Side-chain changes in a minibinder against a STAS/SEC14 domain-containing protein

The target was a STAS/SEC14 domain-containing protein from Alphaproteobacteria, or possibly one domain of it. The modelled site spanned strands, loops and helices, with both hydrophobic and charged residues.

Target sequence: MFDVEICEARQVVLICFRGQLTEDDFAGLDKLASDTRGKAAFDCIFDMTAVEKVELTTDFVAKRGDLPQAHKNRERIYVVPQDDLKLLVRFFAASQTAKGWKVPFVVATLDDALRMLDVKKSEFSPLPPAAF

Starting 81-residue minibinder: SLVSEAELEELVRIGERSPEAFVAEEDRRAREKGVPPDVFDDIVLNLMLDRGVDPAFVQRILRARRAAEERAADRDRDRRR

Structure prediction before any mutation:
């Protein structure tokens, strides 16, 4: 499951995963990306620090790696302290490189990701609930 | 390996002195290797992060790259000889 925070002034989205990482989580992210399509492109931080279990196959991750990047001029930063999940994210990154897409960054801590984008955690607010 | 240890250390030294020089040198090396410059840049910067390079260094390189891209766009419009 995941929660979303946004720093609209700096155009950065923080996606905080926790518990089980599932295919439904990625369906939710695709919906979020679709809902924000008409707005300015955002840099994305995928914080996986609190992921306890990965419910993804390598086949699923490979298929995700074939998908085009939504915003070519924005950065994607994965925060992955867990060694086994880091390997999976790097496999995804290699698939993206093979397709000619921008290579996402992988860092060990959220602070590293925030420093790379020159933003503070205090600048983020929860994404307002969409009218569903 | 696309980038040797010695090459990575040299690029760090260049970038510590001038982010702009880093971008120019990295683009030259990417073209020599037949790799798109933005893909090469991301690979190099990820390797640097793995080796504990300060993320603030990476932020300065990313900022310099945007500025270089803006200058290249301006030169194309001017086309002076």
């Amino acid at each position: 499951m995941f929660d979303v925070e946004i720093c609209e002034a700096r155009q950065v989205v923080l996606i905080c995963f926790r518990g089980q990482l599932t295919e439904d989580d990625f369906a939710g992210l695709d919906k979020l990306a679709s809902d924000t399509r008409g707005k300015a492109a955002f840099d994305c931080i995928f914080d996986m620090t609190a992921v306890e279990k990965v419910e993804l196959t390598t086949d699923f991750v490979a298929k995700r790696g074939d998908l085009p990047q939504a915003h070519k001029n924005r950065e994607r930063i994965y925060v992955v302290p867990q060694d086994d999940l880091k390997l999976l994210v790097r496999f995804f990154a290699a698939s993206q490189t093979a397709k000619g897409w921008k290579v996402p960054f992988v860092v060990a801590t959220l602070d590293d990701a925030l420093r790379m984008l020159d933003v503070k955690k205090s600048e983020f607010s929860p994404l307002p609930p969409a009218a569903f | 390996s696309l980038v040797s240890e010695a090459e990575l250390e040299e690029l760090v030294r260049i970038g510590e002195r001038s982010p702009e020089a880093f971008v120019a040198e990295e683009d030259r090396r990417a073209r020599e290797k037949g790799v798109p410059p933005d893909v090469f840049d991301d690979i190099v910067l990820n390797l640097m992060l793995d080796r504990g390079v300060d993320p603030a260094f990476v932020q300065r390189i990313l900022r310099a790259r945007r500025a270089a891209e803006e200058r290249a766009a301006d030169r194309d419009r001017d086309r002076r000889r």

All structures and outcomes were computed by a prediction model rather than measured. Each candidate carried changes to the binder and was compared with the parent sequence, the best design up to that point.

1. After serine was put in place of Val39 and tryptophan in place of Asp42, both in helix 3, predicted affinity was lower. Neither this candidate nor the starting design could be placed reliably on the target, so no contacts explained the decline. The starting sequence remained the parent.

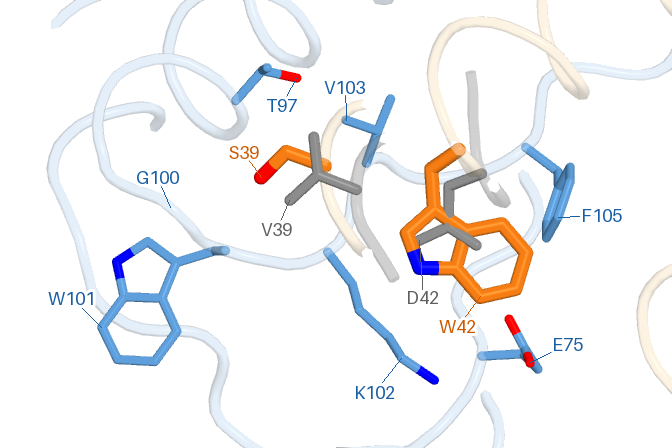
Serine in place of Val39 and tryptophan in place of Asp42, with old side chains gray, new ones orange and target residues, including Trp101, Lys102 and Val103, blue. In every panel, a dashed line is a polar contact in that particular model; the discussion ignores those that don't recur across predictions.

2. Given alanine in place of both Glu26 (helix 2) and Asp74 (helix 4), the model expected improved binding. Helices 3 and 4 now took a defined position on the target, although neither alanine made a consistent contact. Removing two negative charges may have helped indirectly. Both changes were carried forward.

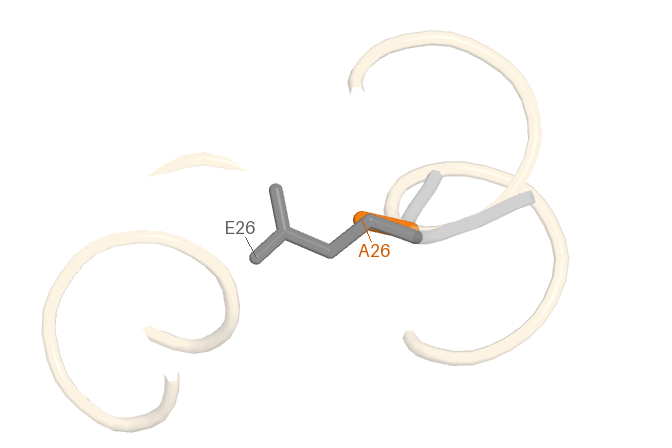
Alanine in place of Glu26, with no target residue near enough to draw.

3. The candidate with glutamine in place of Ile43 and leucine in place of Val44 showed greatly reduced predicted binding. In the parent's helix 3, Ile43 only grazed target Val103 and Val44 had no regular target partner. These sparse contacts did not explain why the binding mode became uncertain; the residues may instead have supported the binder's own fold.

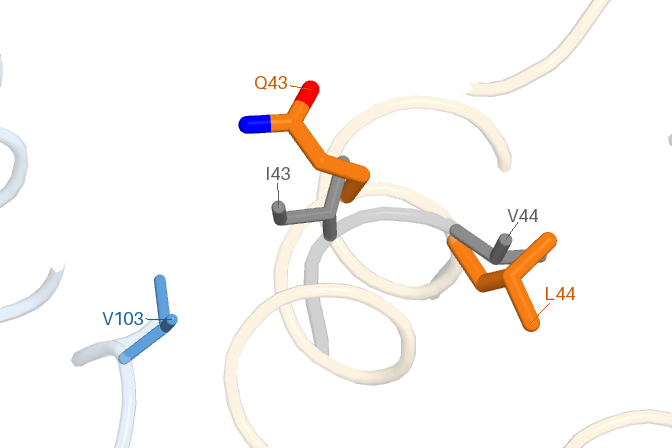
Glutamine in place of Ile43 and leucine in place of Val44, overlaid on the parent pose near target Val103.

4. With threonine in place of Asn46, asparagine in place of Val58 and phenylalanine in place of Leu62, computed affinity was much lower. Asn46 in helix 3 had hydrogen-bonded to the target backbone at Pro104 and Val106. In helix 4, Val58 had rested on target Met116, and Leu62 on target Glu75 and Phe105. No reliable complex emerged. Threonine may have been too short to reproduce the amide's bonds, but its effect was not isolated.

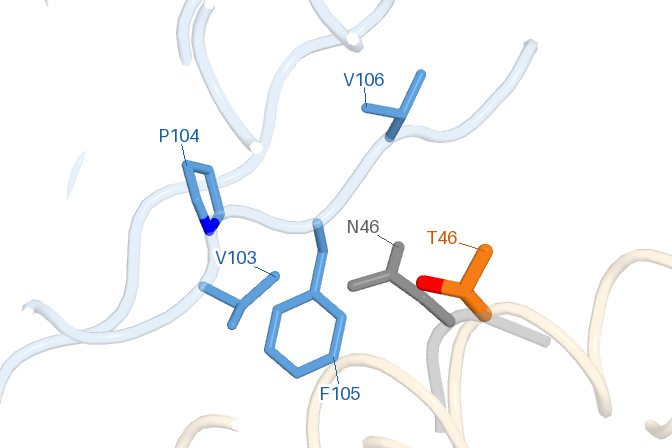
Threonine in place of Asn46, overlaid on the parent pose beside target Pro104, Phe105 and Val106.

5. Given lysine in place of Pro55 and asparagine in place of Arg65, both in helix 4, expected binding was sharply diminished. Pro55 had lain against target Asp112 and Arg115, while Arg65 had formed a salt bridge with target Glu75, close to target Lys102. Placement became uncertain, perhaps because the new lysine repelled target Arg115 and neutral asparagine could not keep the bridge.

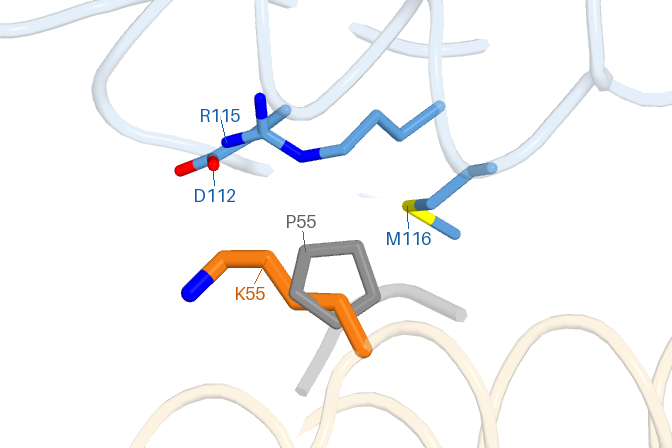
Lysine in place of Pro55, near target Asp112, Arg115 and Met116.

6. The candidate with tyrosine in place of Val58, arginine in place of Gln59 and phenylalanine in place of Leu62 showed reduced predicted binding. Val58 and Gln59 had both touched target Met116, with Gln59 also reaching target Asp118. The model no longer settled on an arrangement, and two added rings may have crowded this face of helix 4.

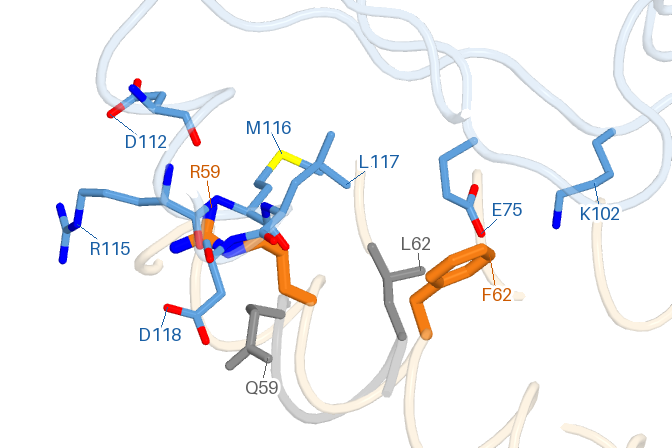
Arginine in place of Gln59 and phenylalanine in place of Leu62, overlaid on the parent pose near target Glu75, Met116 and Asp118.

7. After glutamate was put in place of Leu49 and leucine in place of Ala56, modelled affinity was far lower. Leu49 in helix 3 had nestled against target Val107 and Met116, whereas Ala56 in helix 4 only brushed target Arg115. The cost of burying a carboxylate on a hydrophobic patch could explain why no dependable complex remained.

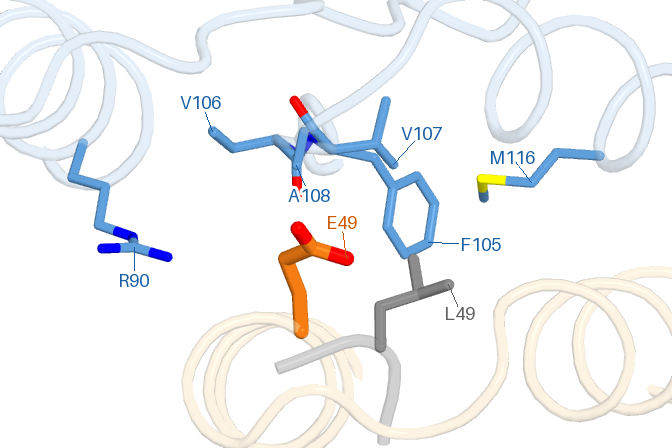
Glutamate in place of Leu49, near target Phe105, Val107 and Met116.

8. Given valine in place of Asp42, leucine in place of Asn46 and tryptophan in place of Leu62, the model expected much weaker binding. Asp42 had made a salt bridge with target Lys102 and a hydrogen bond to the backbone of target Val103. The new interface was unresolved. Nonpolar side chains could not supply the hydrogen bonds of Asp42 and Asn46, and tryptophan may also have been too bulky.

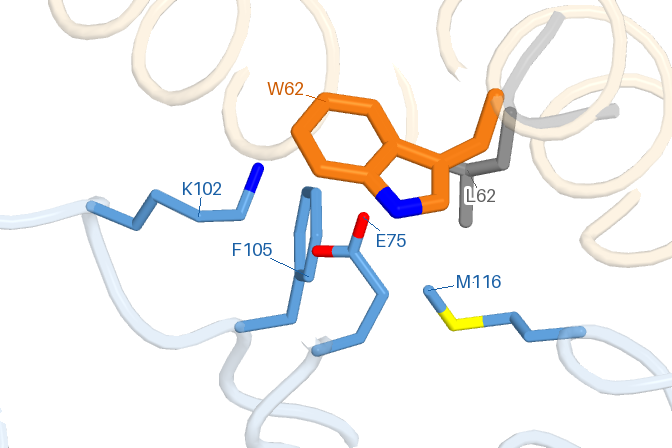
Tryptophan in place of Leu62, overlaid on the parent pose near target Glu75, Phe105 and Met116.

9. The candidate with isoleucine in place of Asn46 and asparagine in place of Pro55 showed a large loss of predicted binding. It could not be positioned with confidence. Removing the amide that bonded to the target backbone was again a plausible cause, as was losing the proline ring against target Asp112 and Arg115.

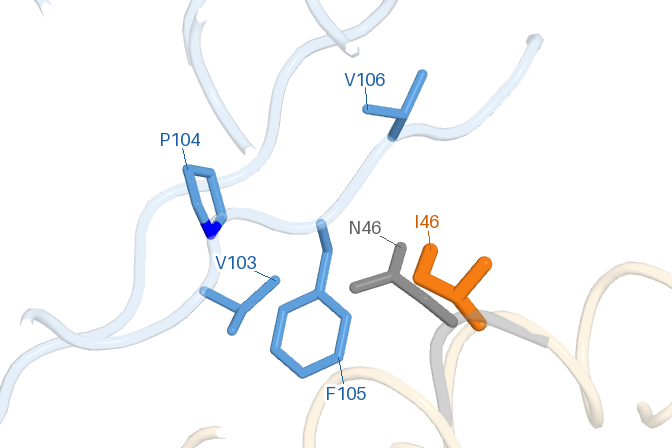
Isoleucine in place of Asn46, overlaid on the parent pose beside target Pro104, Phe105 and Val106.

10. With glutamine in place of Leu62 and methionine in place of Arg66, computed affinity was lower. Arg66 in helix 4 had paired with target Asp43, despite the nearby positive charge of target Arg74. Losing that salt bridge, or setting a polar group against target Phe105, may have left the binding mode undefined. Candidate 2 remained the parent sequence.

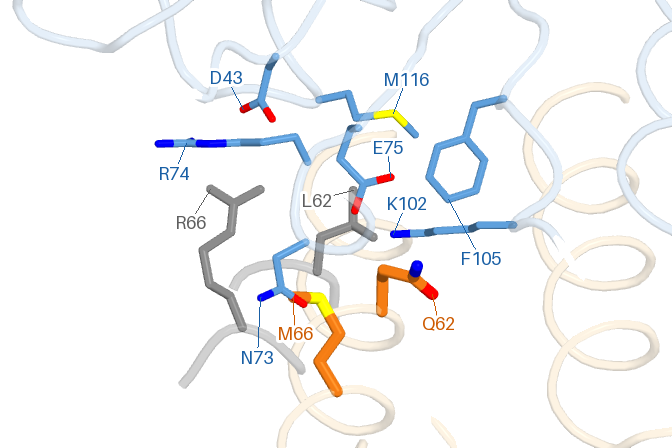
Glutamine in place of Leu62 and methionine in place of Arg66, near target Asp43, Arg74, Glu75 and Phe105.

11. Given aspartate in place of Ala56 and asparagine in place of Glu69, both in helix 4, expected binding improved. Asp56 turned a glancing contact with target Arg115 into a salt bridge, the likelier source of the gain, since neither residue at position 69 held a lasting contact. Elsewhere, binder Val39 met target Gly100, while binder Arg65 lost both its bridge to target Glu75 and its proximity to target Lys102. Both changes were kept.

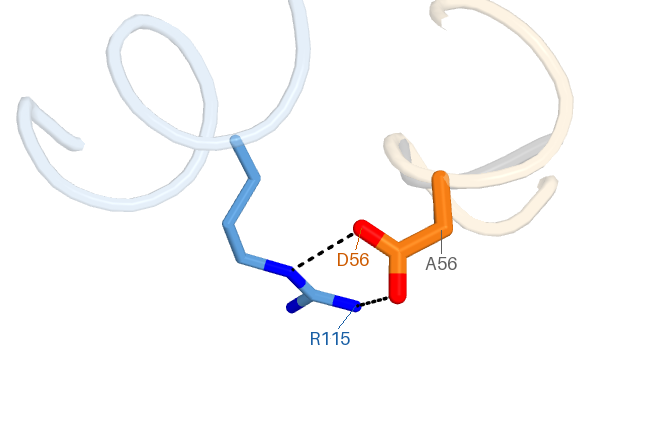
Aspartate in place of Ala56, beside target Arg115.

12. The candidate with leucine in place of Asp42 and phenylalanine in place of Gln59 showed far weaker predicted binding. Its position on the target was uncertain. Leucine lacked the carboxylate that had engaged target Lys102 and Val103, and phenylalanine may have fitted poorly where glutamine had met target Met116 and Asp118.

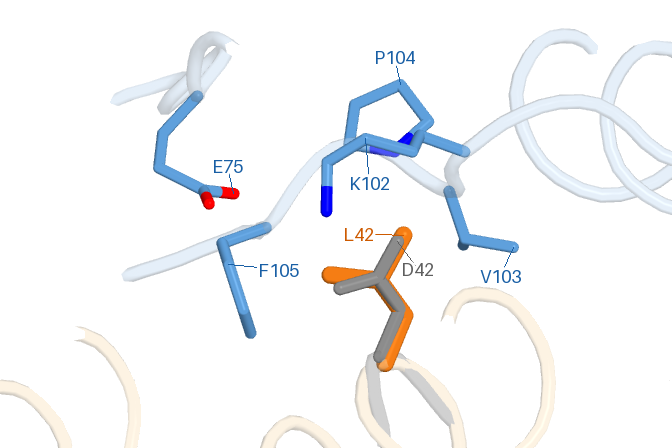
Leucine in place of Asp42, overlaid on the parent pose near target Glu75, Lys102 and Val103.

13. After glutamate was put in place of Leu45, histidine in place of Asp50 and tyrosine in place of Leu62, modelled affinity fell steeply. Both leucines had pressed against target Phe105, from helices 3 and 4, and Asp50 in helix 3 had formed a salt bridge with target Arg90. No clear interface survived, possibly because hydrophobic packing and charge pairing were disturbed together.

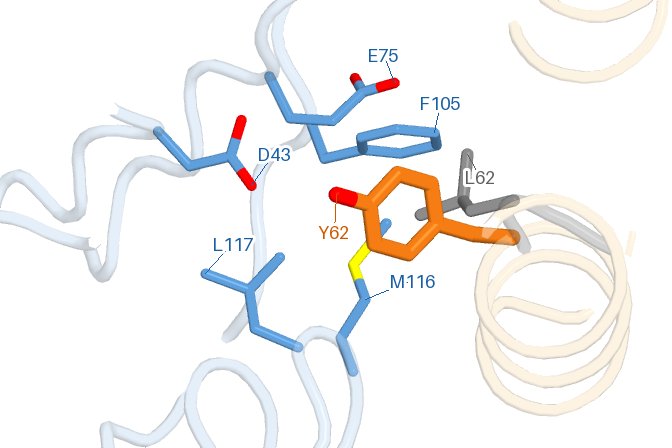
Tyrosine in place of Leu62, near target Glu75, Phe105 and Met116.

14. Given valine in place of Leu45, aspartate in place of Pro55 and isoleucine in place of Gln59, the model expected greatly diminished binding. It found no reliable placement. Valine may have fallen short of target Phe105, aspartate may have repelled target Asp112, and branched isoleucine may have suited target Met116 and Asp118 less well than glutamine.

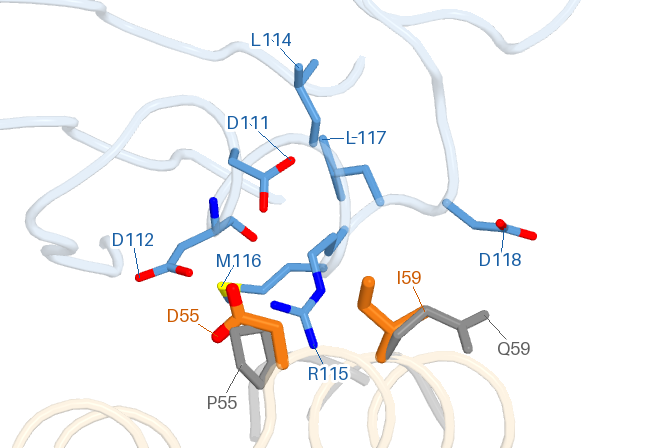
Aspartate in place of Pro55 and isoleucine in place of Gln59, overlaid on the parent pose near target Asp112, Arg115, Met116 and Asp118.

15. The candidate with isoleucine in place of Leu62 showed improved predicted binding. Like leucine, isoleucine lay against target Glu75 and Phe105. Binder Asp38 now touched target Lys102, and binder Arg66 and Asn69 hydrogen-bonded to target Asn73, the arginine to its backbone. Different branching at the same size and hydrophobicity may have seated the helices better. This single change was carried forward.

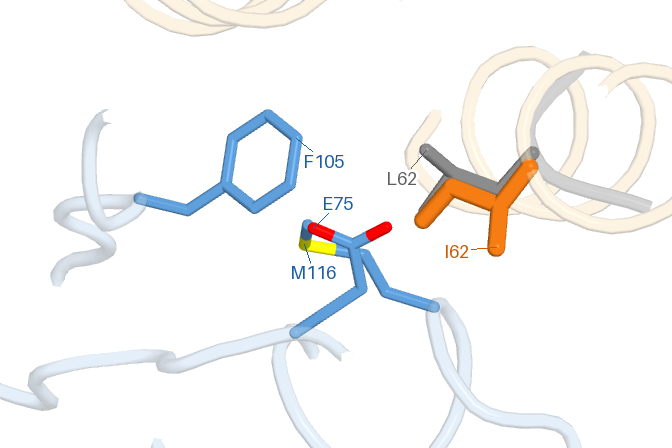
Isoleucine in place of Leu62, near target Glu75, Phe105 and Met116.

16. With methionine in place of Leu2, alanine in place of Asp27 and glutamate in place of Ala73, computed affinity was higher. Positions 2 (a loop) and 27 (helix 2) had no persistent target contact before or after. Nor had Ala73 in helix 4, but Glu73 formed a salt bridge with target Lys72, a plausible though unisolated contributor. Binder Arg65 regained its bridge to target Glu75, near target Lys102, and binder Arg66 leaned on target Arg74. All three changes were kept.

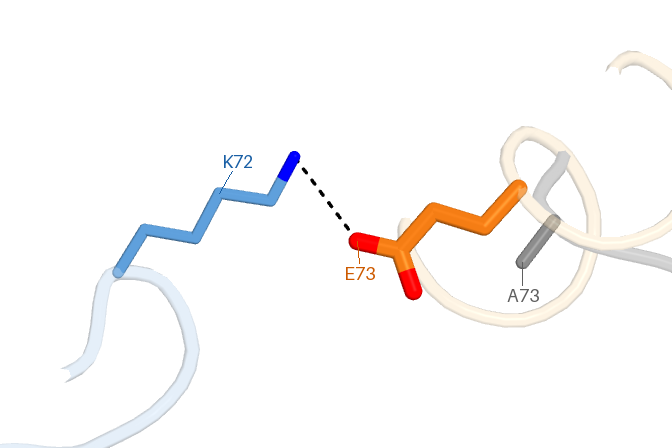
Glutamate in place of Ala73, beside target Lys72.

17. Given alanine in place of Val58 and arginine in place of Gln59, expected binding was diminished. Both positions still touched target Met116, and position 59 still reached target Asp118, so the contacts did not explain the decline. The smaller alanine may have covered the methionine less fully. Neither change was kept.

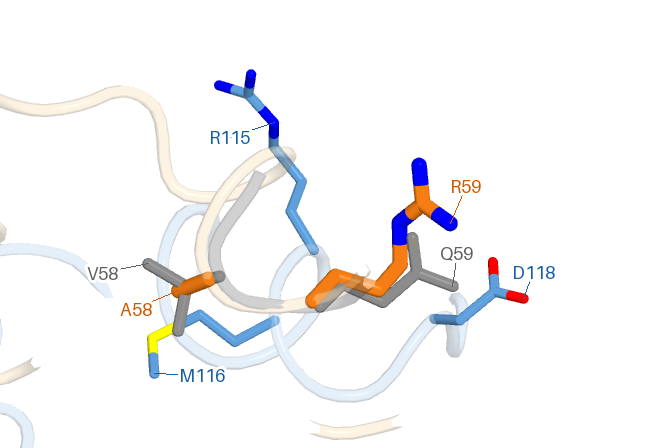
Alanine in place of Val58 and arginine in place of Gln59, near target Arg115, Met116 and Asp118.

Candidate 16 was the best design, with a confidently modelled interface and far better predicted binding than the start. It carried Met2, Ala26, Ala27, Asp56, Ile62, Asn69, Glu73 and Ala74.

Final sequence: SMVSEAELEELVRIGERSPEAFVAEAARRAREKGVPPDVFDDIVLNLMLDRGVDPDFVQRIIRARRAANERAEARDRDRRR

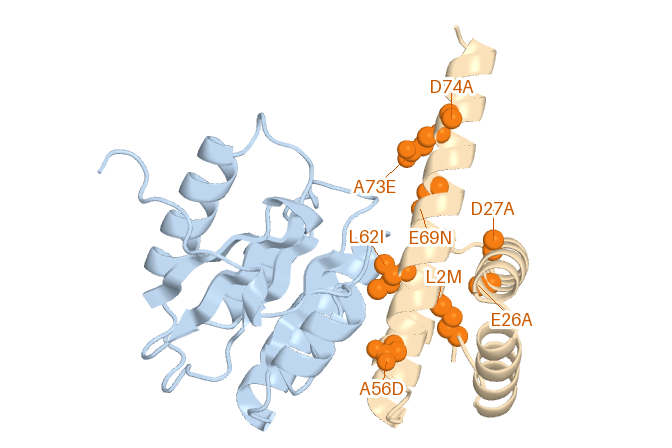
The final complex, with the target pale blue, the binder pale orange and side chains that differ from the start as orange spheres.

Overall, the predictions favored an aliphatic center on binder helices 3 and 4, with Leu45, Leu49, Val58 and Ile62 covering the patch formed by target Phe105, Val107 and Met116. Alongside it, they favored the short polar binder residues Asp42 and Asn46 for hydrogen bonds to the target backbone, and Pro55 and Gln59 for packing. Around the edge, they favored complementary charges: binder Asp42 with target Lys102, Asp50 with target Arg90, Asp54 and Asp56 with target Arg115, Glu73 with target Lys72, and Arg63, Arg65 and Arg66 with target Asp118, Glu75 and Asp43, respectively.

The predictions disfavored candidates that put charged or polar residues in the hydrophobic center, placed aromatic rings at binder positions 58 or 62, or replaced binder Asp42, Asn46, Pro55, Gln59 or the Ile43–Val44 pair. These cautions rested on combined changes; only the preference for isoleucine over leucine at binder position 62 was tested alone.